Engineer: Which surface does this nanobody cover? Its target is a 3'-5' exonuclease domain-containing protein from Lolium.

Target: MEHLARNPAPLTQVYHLMAEGMSFKVMVALRARRVEKWIKCVKRDYLENAPIKCVGLDCEFTNPREGDQRAAILQLSAVSENLVFQICRADEVPQALKEFLQDGSIRFCGAAIGKDVEKLSPYDIHITSAYDLQ

Starting nanobody: QVQLVESGGGLVQAGGSLRLSCAASGSTDYIFAMGWYRQAPGKQREVVATSLSTGNTNYADSVKGRFTISRDNDKNTVDLQMNNLKPEDTADYYCRAFSLGPSGGVKSYWGQGTQVTVSS

Structure prediction before any mutation:
């Protein structure tokens, strides 16, 4: 009972945080292909036609005792679609993600986002339009 | 392992306000979402509001405009400001947190609940 992770971690999970088929979804992804699909769907369904393109961003960081600190988890939120990408454990960081975050027409918003941007740079990720909501 | 402690419940007259608070403690797991659920007597537990670590929020239709969820990522706390309370809001209110563990698995945790009673 003390080991909550006896089963292998799922590669991709979708969680509905509002009941009864609500579209407030969280995709927990480990693989780059899932991240690429998420980006494609979000751009098509929510961002392409938006007058102001806004995506929420948050990171969790690796343990500094285990080497140089970097983002361990990247979370992105667009309307009712949410991604939790396990970036430090991923098979690769997809080029589509790098291009998405570098797209200057998209505002990436978060609390204390400067630290998140800093800890994403080890993955060669550079965010063009980051806005601190503090 | 994450533990959740709710506070702020009580008795209030209709039209009044309460603020619920929930604090997560324990493990170094990443808590990517926190939320409030409620269960009225004889009814199924339902979601009230959810807040993601990105700041994204969502509300049940029955509470929109009256309830406000807020989250402090640094403290791993989530609050629910409840205004213009109605007798229909009477329920046990539960905090829930979703975390990503060291093995990459998703876990969720529930608090013990706090009772809210709205008298007419």
């Amino acid at each position: 009972m003390e080991h909550l992770a006896r089963n292998p971690a799922p590669l991709t999970q979708v969680y509905h945080l509002m009941a009864e088929g609500m579209s407030f979804k969280v995709m927990v992804a480990l693989r780059a292909r899932r991240v690429e699909k998420w980006i494609k769907c979000v751009k098509r369904d929510y961002l392409e036609n938006a007058p102001i393109k806004c995506v929420g961003l948050d990171c969790e960081f690796t343990n500094p005792r285990e080497g140089d600190q970097r983002a361990a988890i990247l979370q992105l939120s667009a309307v009712s679609e949410n991604l939790v990408f396990q970036i430090c454990r991923a098979d690769e960081v997809p080029q589509a993600l790098k291009e998405f975050l570098q797209d200057g027409s998209i505002r990436f918003c978060g609390a204390a986002i400067g630290k998140d941007v800093e800890k994403l740079s080890p993955y060669d990720i550079h965010i063009t339009s980051a806005y601190d909501l503090q | 392992q994450v533990q959740l402690v709710e506070s702020g419940g009580g008795l209030v007259q209709a039209g009044g306000s309460l603020r619920l608070s929930c604090a997560a403690s324990g493990s170094t797991d990443y808590i990517f979402a926190m939320g409030w659920y409620r269960q009225a007597p004889g009814k199924q537990r339902e979601v009230v509001a959810t807040s993601l670590s990105t700041g994204n929020t969502n509300y049940a239709d029955s509470v929109k405009g009256r309830f406000t969820i807020s989250r402090d990522n640094d403290k791993n706390t989530v609050d629910l400001q409840m205004n213009n309370l109605k007798p229909e809001d009477t329920a046990d209110y539960y905090c829930r947190a979703f975390s990503l563990g060291p093995s990459g698995g998703v876990k969720s945790y529930w608090g013990q609940g706090t009772q809210v009673t709205v008298s007419s």

Analyst: It covers strands and adjoining loops that mix hydrophobic residues, such as target Phe24 and Ile73, with polar ones, such as target Asp58, Gln75 and Ser77. All structures and outcomes here are computed, not measured. Numbering is sequential along each chain, not by an antibody scheme. Each step mutates the parent, the best binder so far.

Engineer: With leucine in place of Asn56 and phenylalanine in place of Ser103, does it attach better?

Analyst: No, it is predicted to attach far less well. Asn56 hydrogen-bonds to target Asn82 and the Val79 backbone, and Ser103's backbone to target Arg89. The variant has no reliable pose, and neither mutation can be blamed alone.

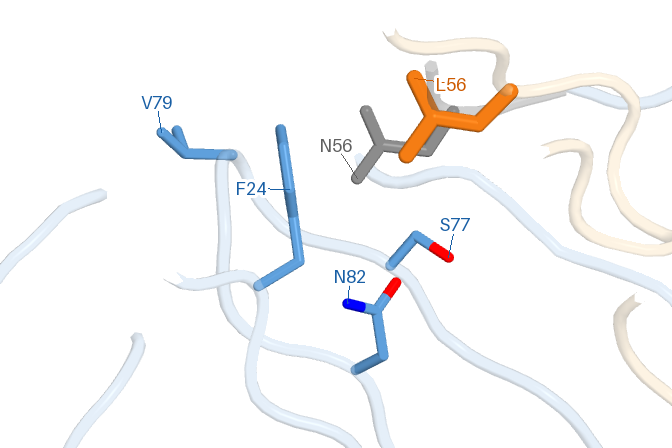
Leucine in place of Asn56, old side chain gray and new orange, with target Phe24, Ser77, Val79 and Asn82 in blue. In every panel, a dashed line is a polar contact in that particular model; the discussion ignores those that don't recur across predictions.

Engineer: Up, down or flat: glutamate in place of Thr54?

Analyst: Predicted binding is down. Threonine fits against target Gly56, Leu57 and Gln75 and hydrogen-bonds to Ser77. A longer, charged side chain may not fit there, though its placement is uncertain.

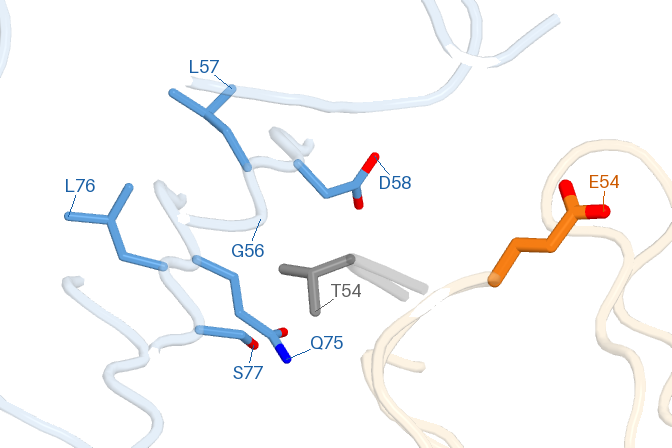
Glutamate in place of Thr54, overlaid on the parent's pose, near target Gly56, Leu57, Gln75 and Ser77.

Engineer: Summarise the effect of isoleucine in place of Ser103.

Analyst: Reduced predicted binding. A branched side chain might disturb the loop's backbone hydrogen bond to target Arg89, but no dependable pose confirms that.

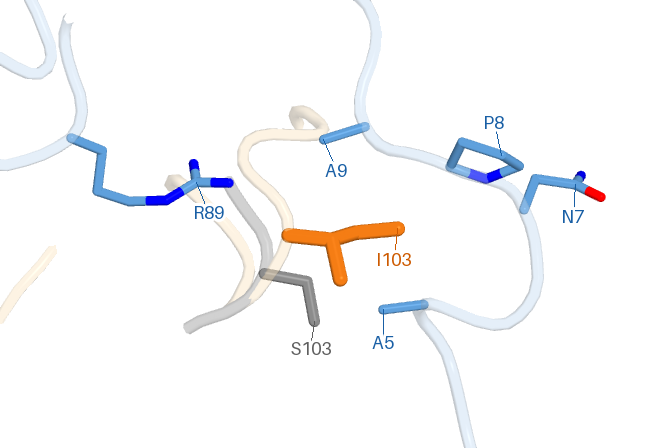
Isoleucine in place of Ser103, overlaid on the parent's pose, near target Pro8, Ala9 and Arg89.

Engineer: Does isoleucine in place of Tyr109 improve affinity?

Analyst: Yes, predicted affinity improves, and this becomes the parent. Neither residue steadily touches the target, and binder Leu52 and Asn56 lose contacts, so the interface doesn't explain the gain.

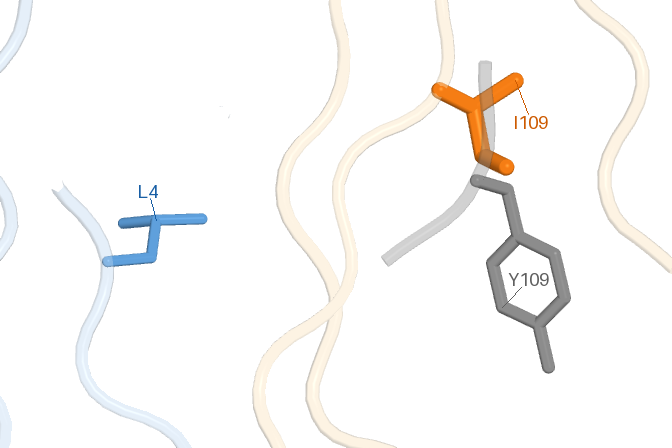
Isoleucine in place of Tyr109, with target Leu4.

Engineer: True or false: leucine in place of Tyr30 weakens binding.

Analyst: True, modelled binding is far weaker. Tyrosine hydrogen-bonds to target Asp58 and Gln75 and lies against Glu60 and Ile73. Leucine keeps only the Ile73 contact, suggesting that this polar patch needs the ring's reach and its hydroxyl.

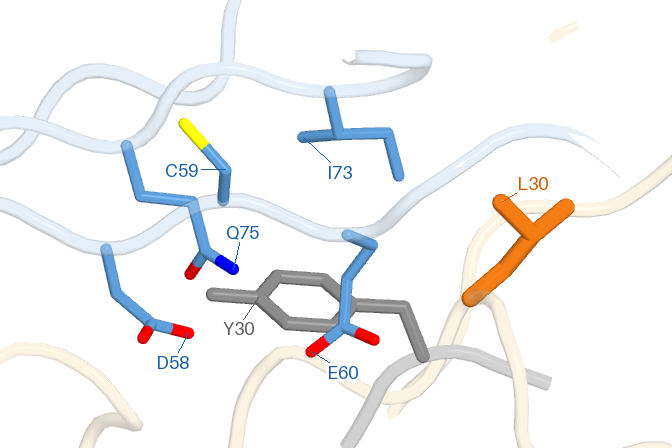
Leucine in place of Tyr30, with target Asp58, Glu60, Ile73 and Gln75.

Engineer: Compared with the parent, does aspartate in place of Ser103 improve binding?

Analyst: Yes, predicted binding improves, and aspartate is carried forward. Serine has no stable target contact in this parent, nor does aspartate, so the cause is unclear.

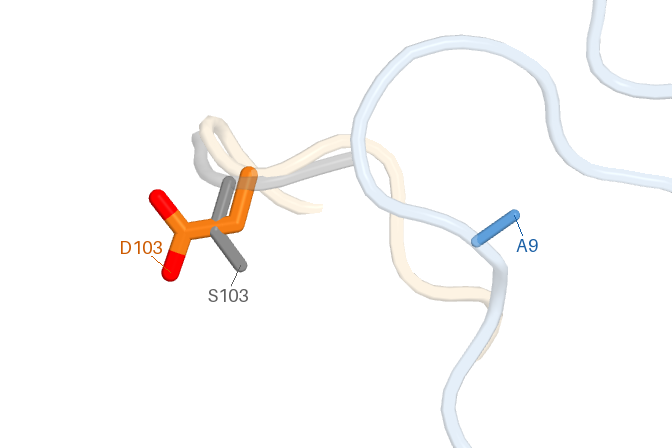
Aspartate in place of Ser103, with target Ala9.

Engineer: With phenylalanine in place of Leu100, does it attach better?

Analyst: No, it is expected to attach far less well. The ring keeps leucine's contacts with target Val28, Ile73 and Gln86 and adds Val84. However, binder Phe32 loses target Val26, and binder Thr50 loses target Phe24. The extra bulk may unsettle packing elsewhere.

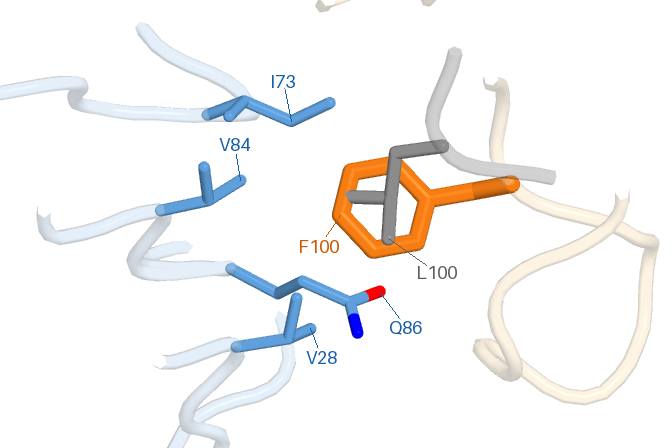
Phenylalanine in place of Leu100, with target Val28, Ile73, Val84 and Gln86.

Engineer: Up, down or flat: proline in place of Tyr30, with arginine in place of Phe32?

Analyst: Down, in the prediction, and the pose shifts. Proline touches target Asp58 without tyrosine's hydrogen bond. Arginine trades hydrophobic contact with target Val26 and Val84 for a hydrogen bond to Ser77. Either mutation could be responsible.

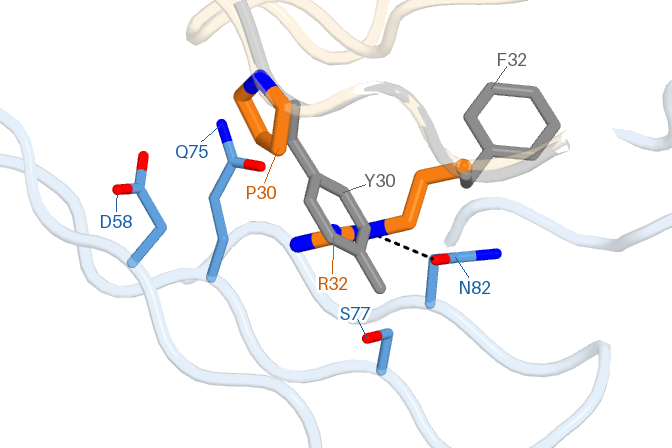
Proline in place of Tyr30 and arginine in place of Phe32, the parent overlaid on the new pose, with target Asp58, Gln75 and Ser77.

Engineer: Summarise the effect of serine in place of Thr54.

Analyst: Greatly reduced predicted binding. Serine keeps the hydrogen bond to target Ser77 and most of the packing, but lacks threonine's methyl group. Taken with glutamate's result, this suggests a snug site suited to threonine's shape.

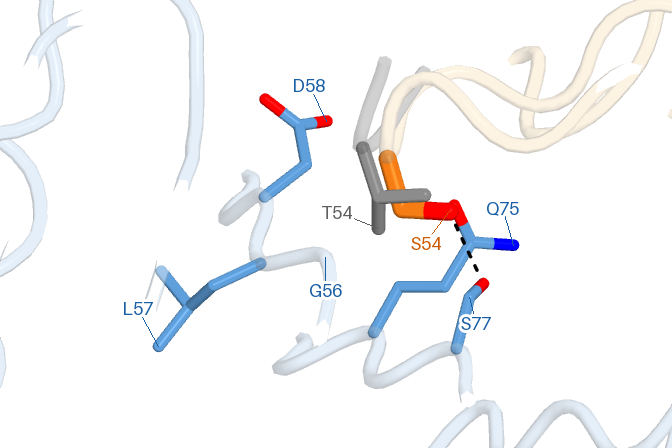
Serine in place of Thr54, with target Gly56, Leu57, Gln75 and Ser77.

Engineer: Does arginine in place of Asn56 improve affinity?

Analyst: No, computed affinity is steady, so asparagine stays. Arginine still touches target Ser77 and also reaches Phe24, while binder Asn73 loses its hydrogen bond to target Asp58. These changes may cancel.

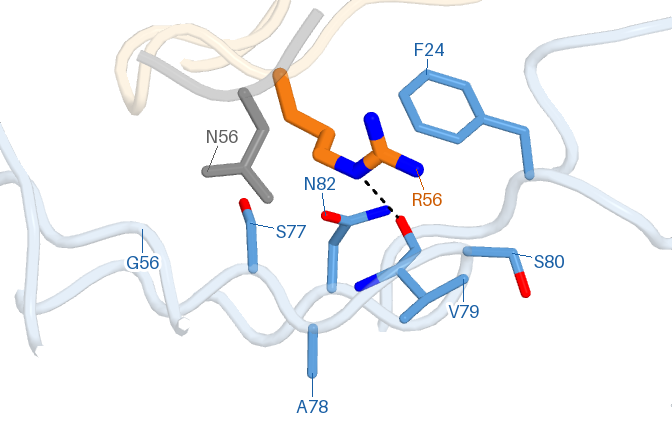
Arginine in place of Asn56, with target Phe24, Ser77 and Asn82.

Engineer: True or false: histidine in place of Ser53 weakens binding.

Analyst: True, it is predicted to bind less tightly. Both residues touch and hydrogen-bond to target Asp58, but binder Asn73 loses its own bond to that aspartate. The larger ring may crowd the site.

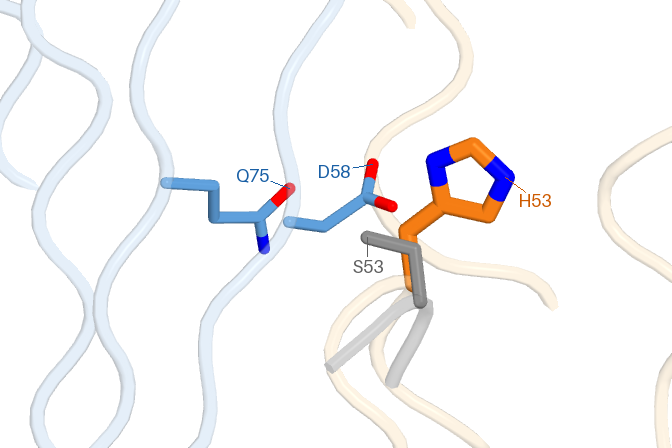
Histidine in place of Ser53, with target Asp58 and Gln75.

Engineer: Compared with the parent, does asparagine in place of Asp29 improve binding?

Analyst: No, modelled binding is on a par, and the parent stands. Aspartate only grazes target Glu60 and asparagine makes no lasting contact, so there is probably little charge repulsion to relieve.

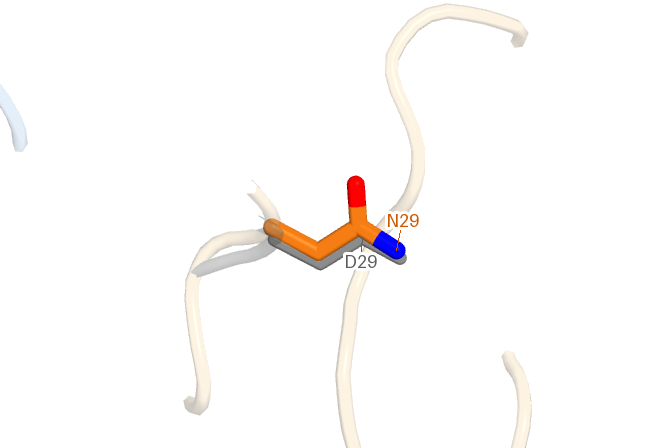
Asparagine in place of Asp29, with no target residue near enough to draw.

Engineer: With arginine in place of Val106, does it attach better?

Analyst: No, predicted attachment is far poorer. Valine rests against target Tyr15, whereas arginine merely brushes Glu2, His3 and Leu4. Binder Leu100 also loses target Ile73. A compact hydrophobic side chain seems better suited here.

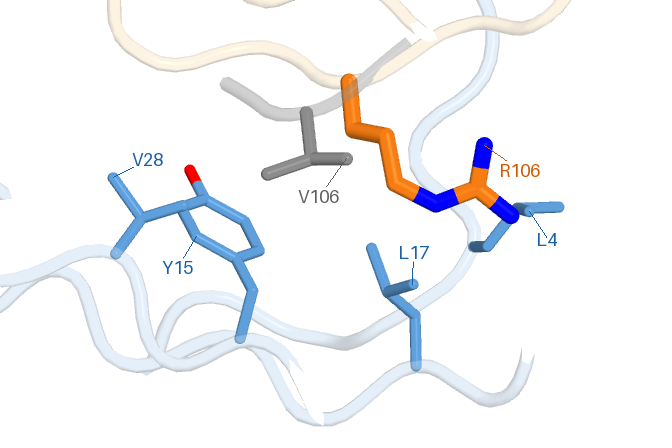
Arginine in place of Val106, with target Leu4, Tyr15, Leu17 and Val28.

Engineer: Up, down or flat: valine in place of Ile109?

Analyst: Flat, as modelled, so isoleucine stays. The two are chemically similar, and neither holds a contact with the target.

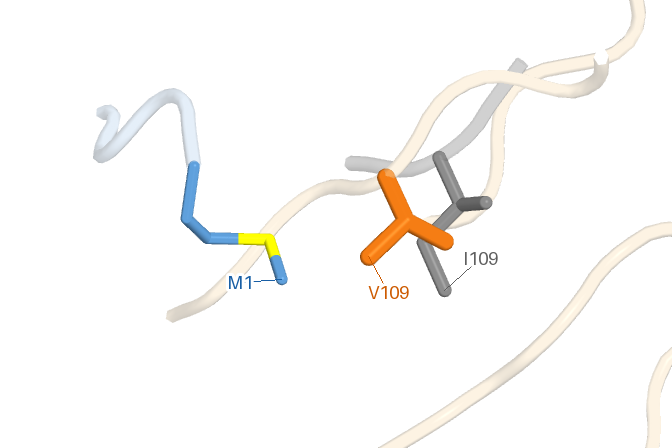
Valine in place of Ile109, with target Met1.

Engineer: Summarise the effect of leucine in place of Asn58.

Analyst: Enhanced predicted binding, making this the parent. Asparagine touches target Met22 and Phe24; leucine touches Ser23, Phe24 and Ser80. Binder Ala33 and Phe98 also meet target Phe24, although binder Leu100 loses target Ile73. More hydrophobic surroundings for that ring may explain the gain.

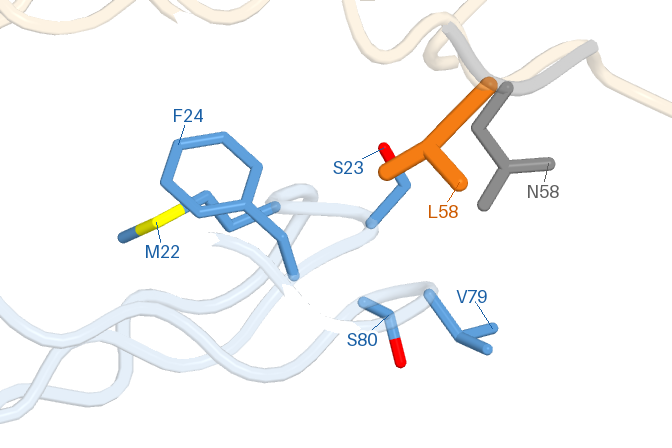
Leucine in place of Asn58, with target Met22, Ser23, Phe24 and Ser80.

Engineer: Does phenylalanine in place of Leu52, with proline in place of Ser53, improve affinity?

Analyst: Yes, predicted affinity improves, and both are kept. Phenylalanine retains contact with target Phe24 and Asn82, while binder Leu58 leaves Phe24. Proline rests against target Asp58 and Gln75 without serine's hydrogen bonds. Aromatic packing or a stiffer loop could help, but their contributions can't be separated.

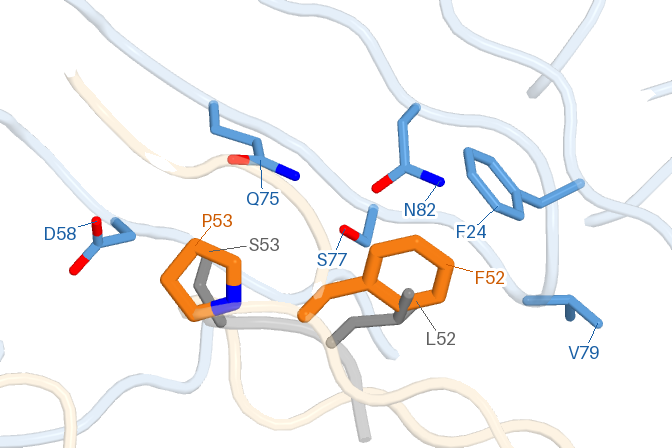
Phenylalanine in place of Leu52 and proline in place of Ser53, with target Phe24, Asp58, Gln75 and Asn82.

Engineer: Which design is best overall?

Analyst: The one carrying Phe52, Pro53, Leu58, Asp103 and Ile109. It is predicted to bind far better than the start, with a confidently modelled interface.

Final nanobody: QVQLVESGGGLVQAGGSLRLSCAASGSTDYIFAMGWYRQAPGKQREVVATSFPTGNTLYADSVKGRFTISRDNDKNTVDLQMNNLKPEDTADYYCRAFSLGPDGGVKSIWGQGTQVTVSS

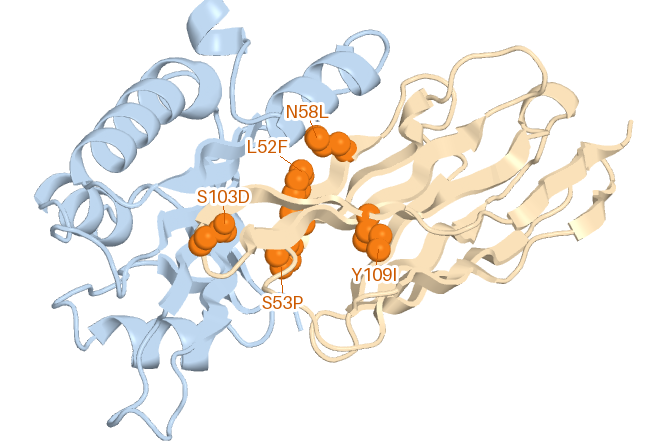
The final complex, target pale blue and binder pale orange, with side chains that differ from the start as orange spheres.

Engineer: What does this target want from a binder?

Analyst: The predictions favor two precise polar anchors: binder Tyr30, bonding to target Asp58 and Gln75, and binder Thr54, fitting beside target Ser77. They also favor hydrophobic cover, with binder Phe32 on target Val26 and Val84, binder Leu100 on target Val28 and Ile73, and binder Leu58 by target Met22. Binder Phe52 and Pro53 are favored as a pair, against target Phe24 and Asp58. Aspartate at binder position 103 and isoleucine or valine at 109 help without steady contacts.

On the binder, the predictions argue against trimming Tyr30 or Thr54, putting long charged side chains at 54 or 106, and using histidine at 53, phenylalanine at 100 or isoleucine at 103. Fit appears to matter more than simply adding contacts.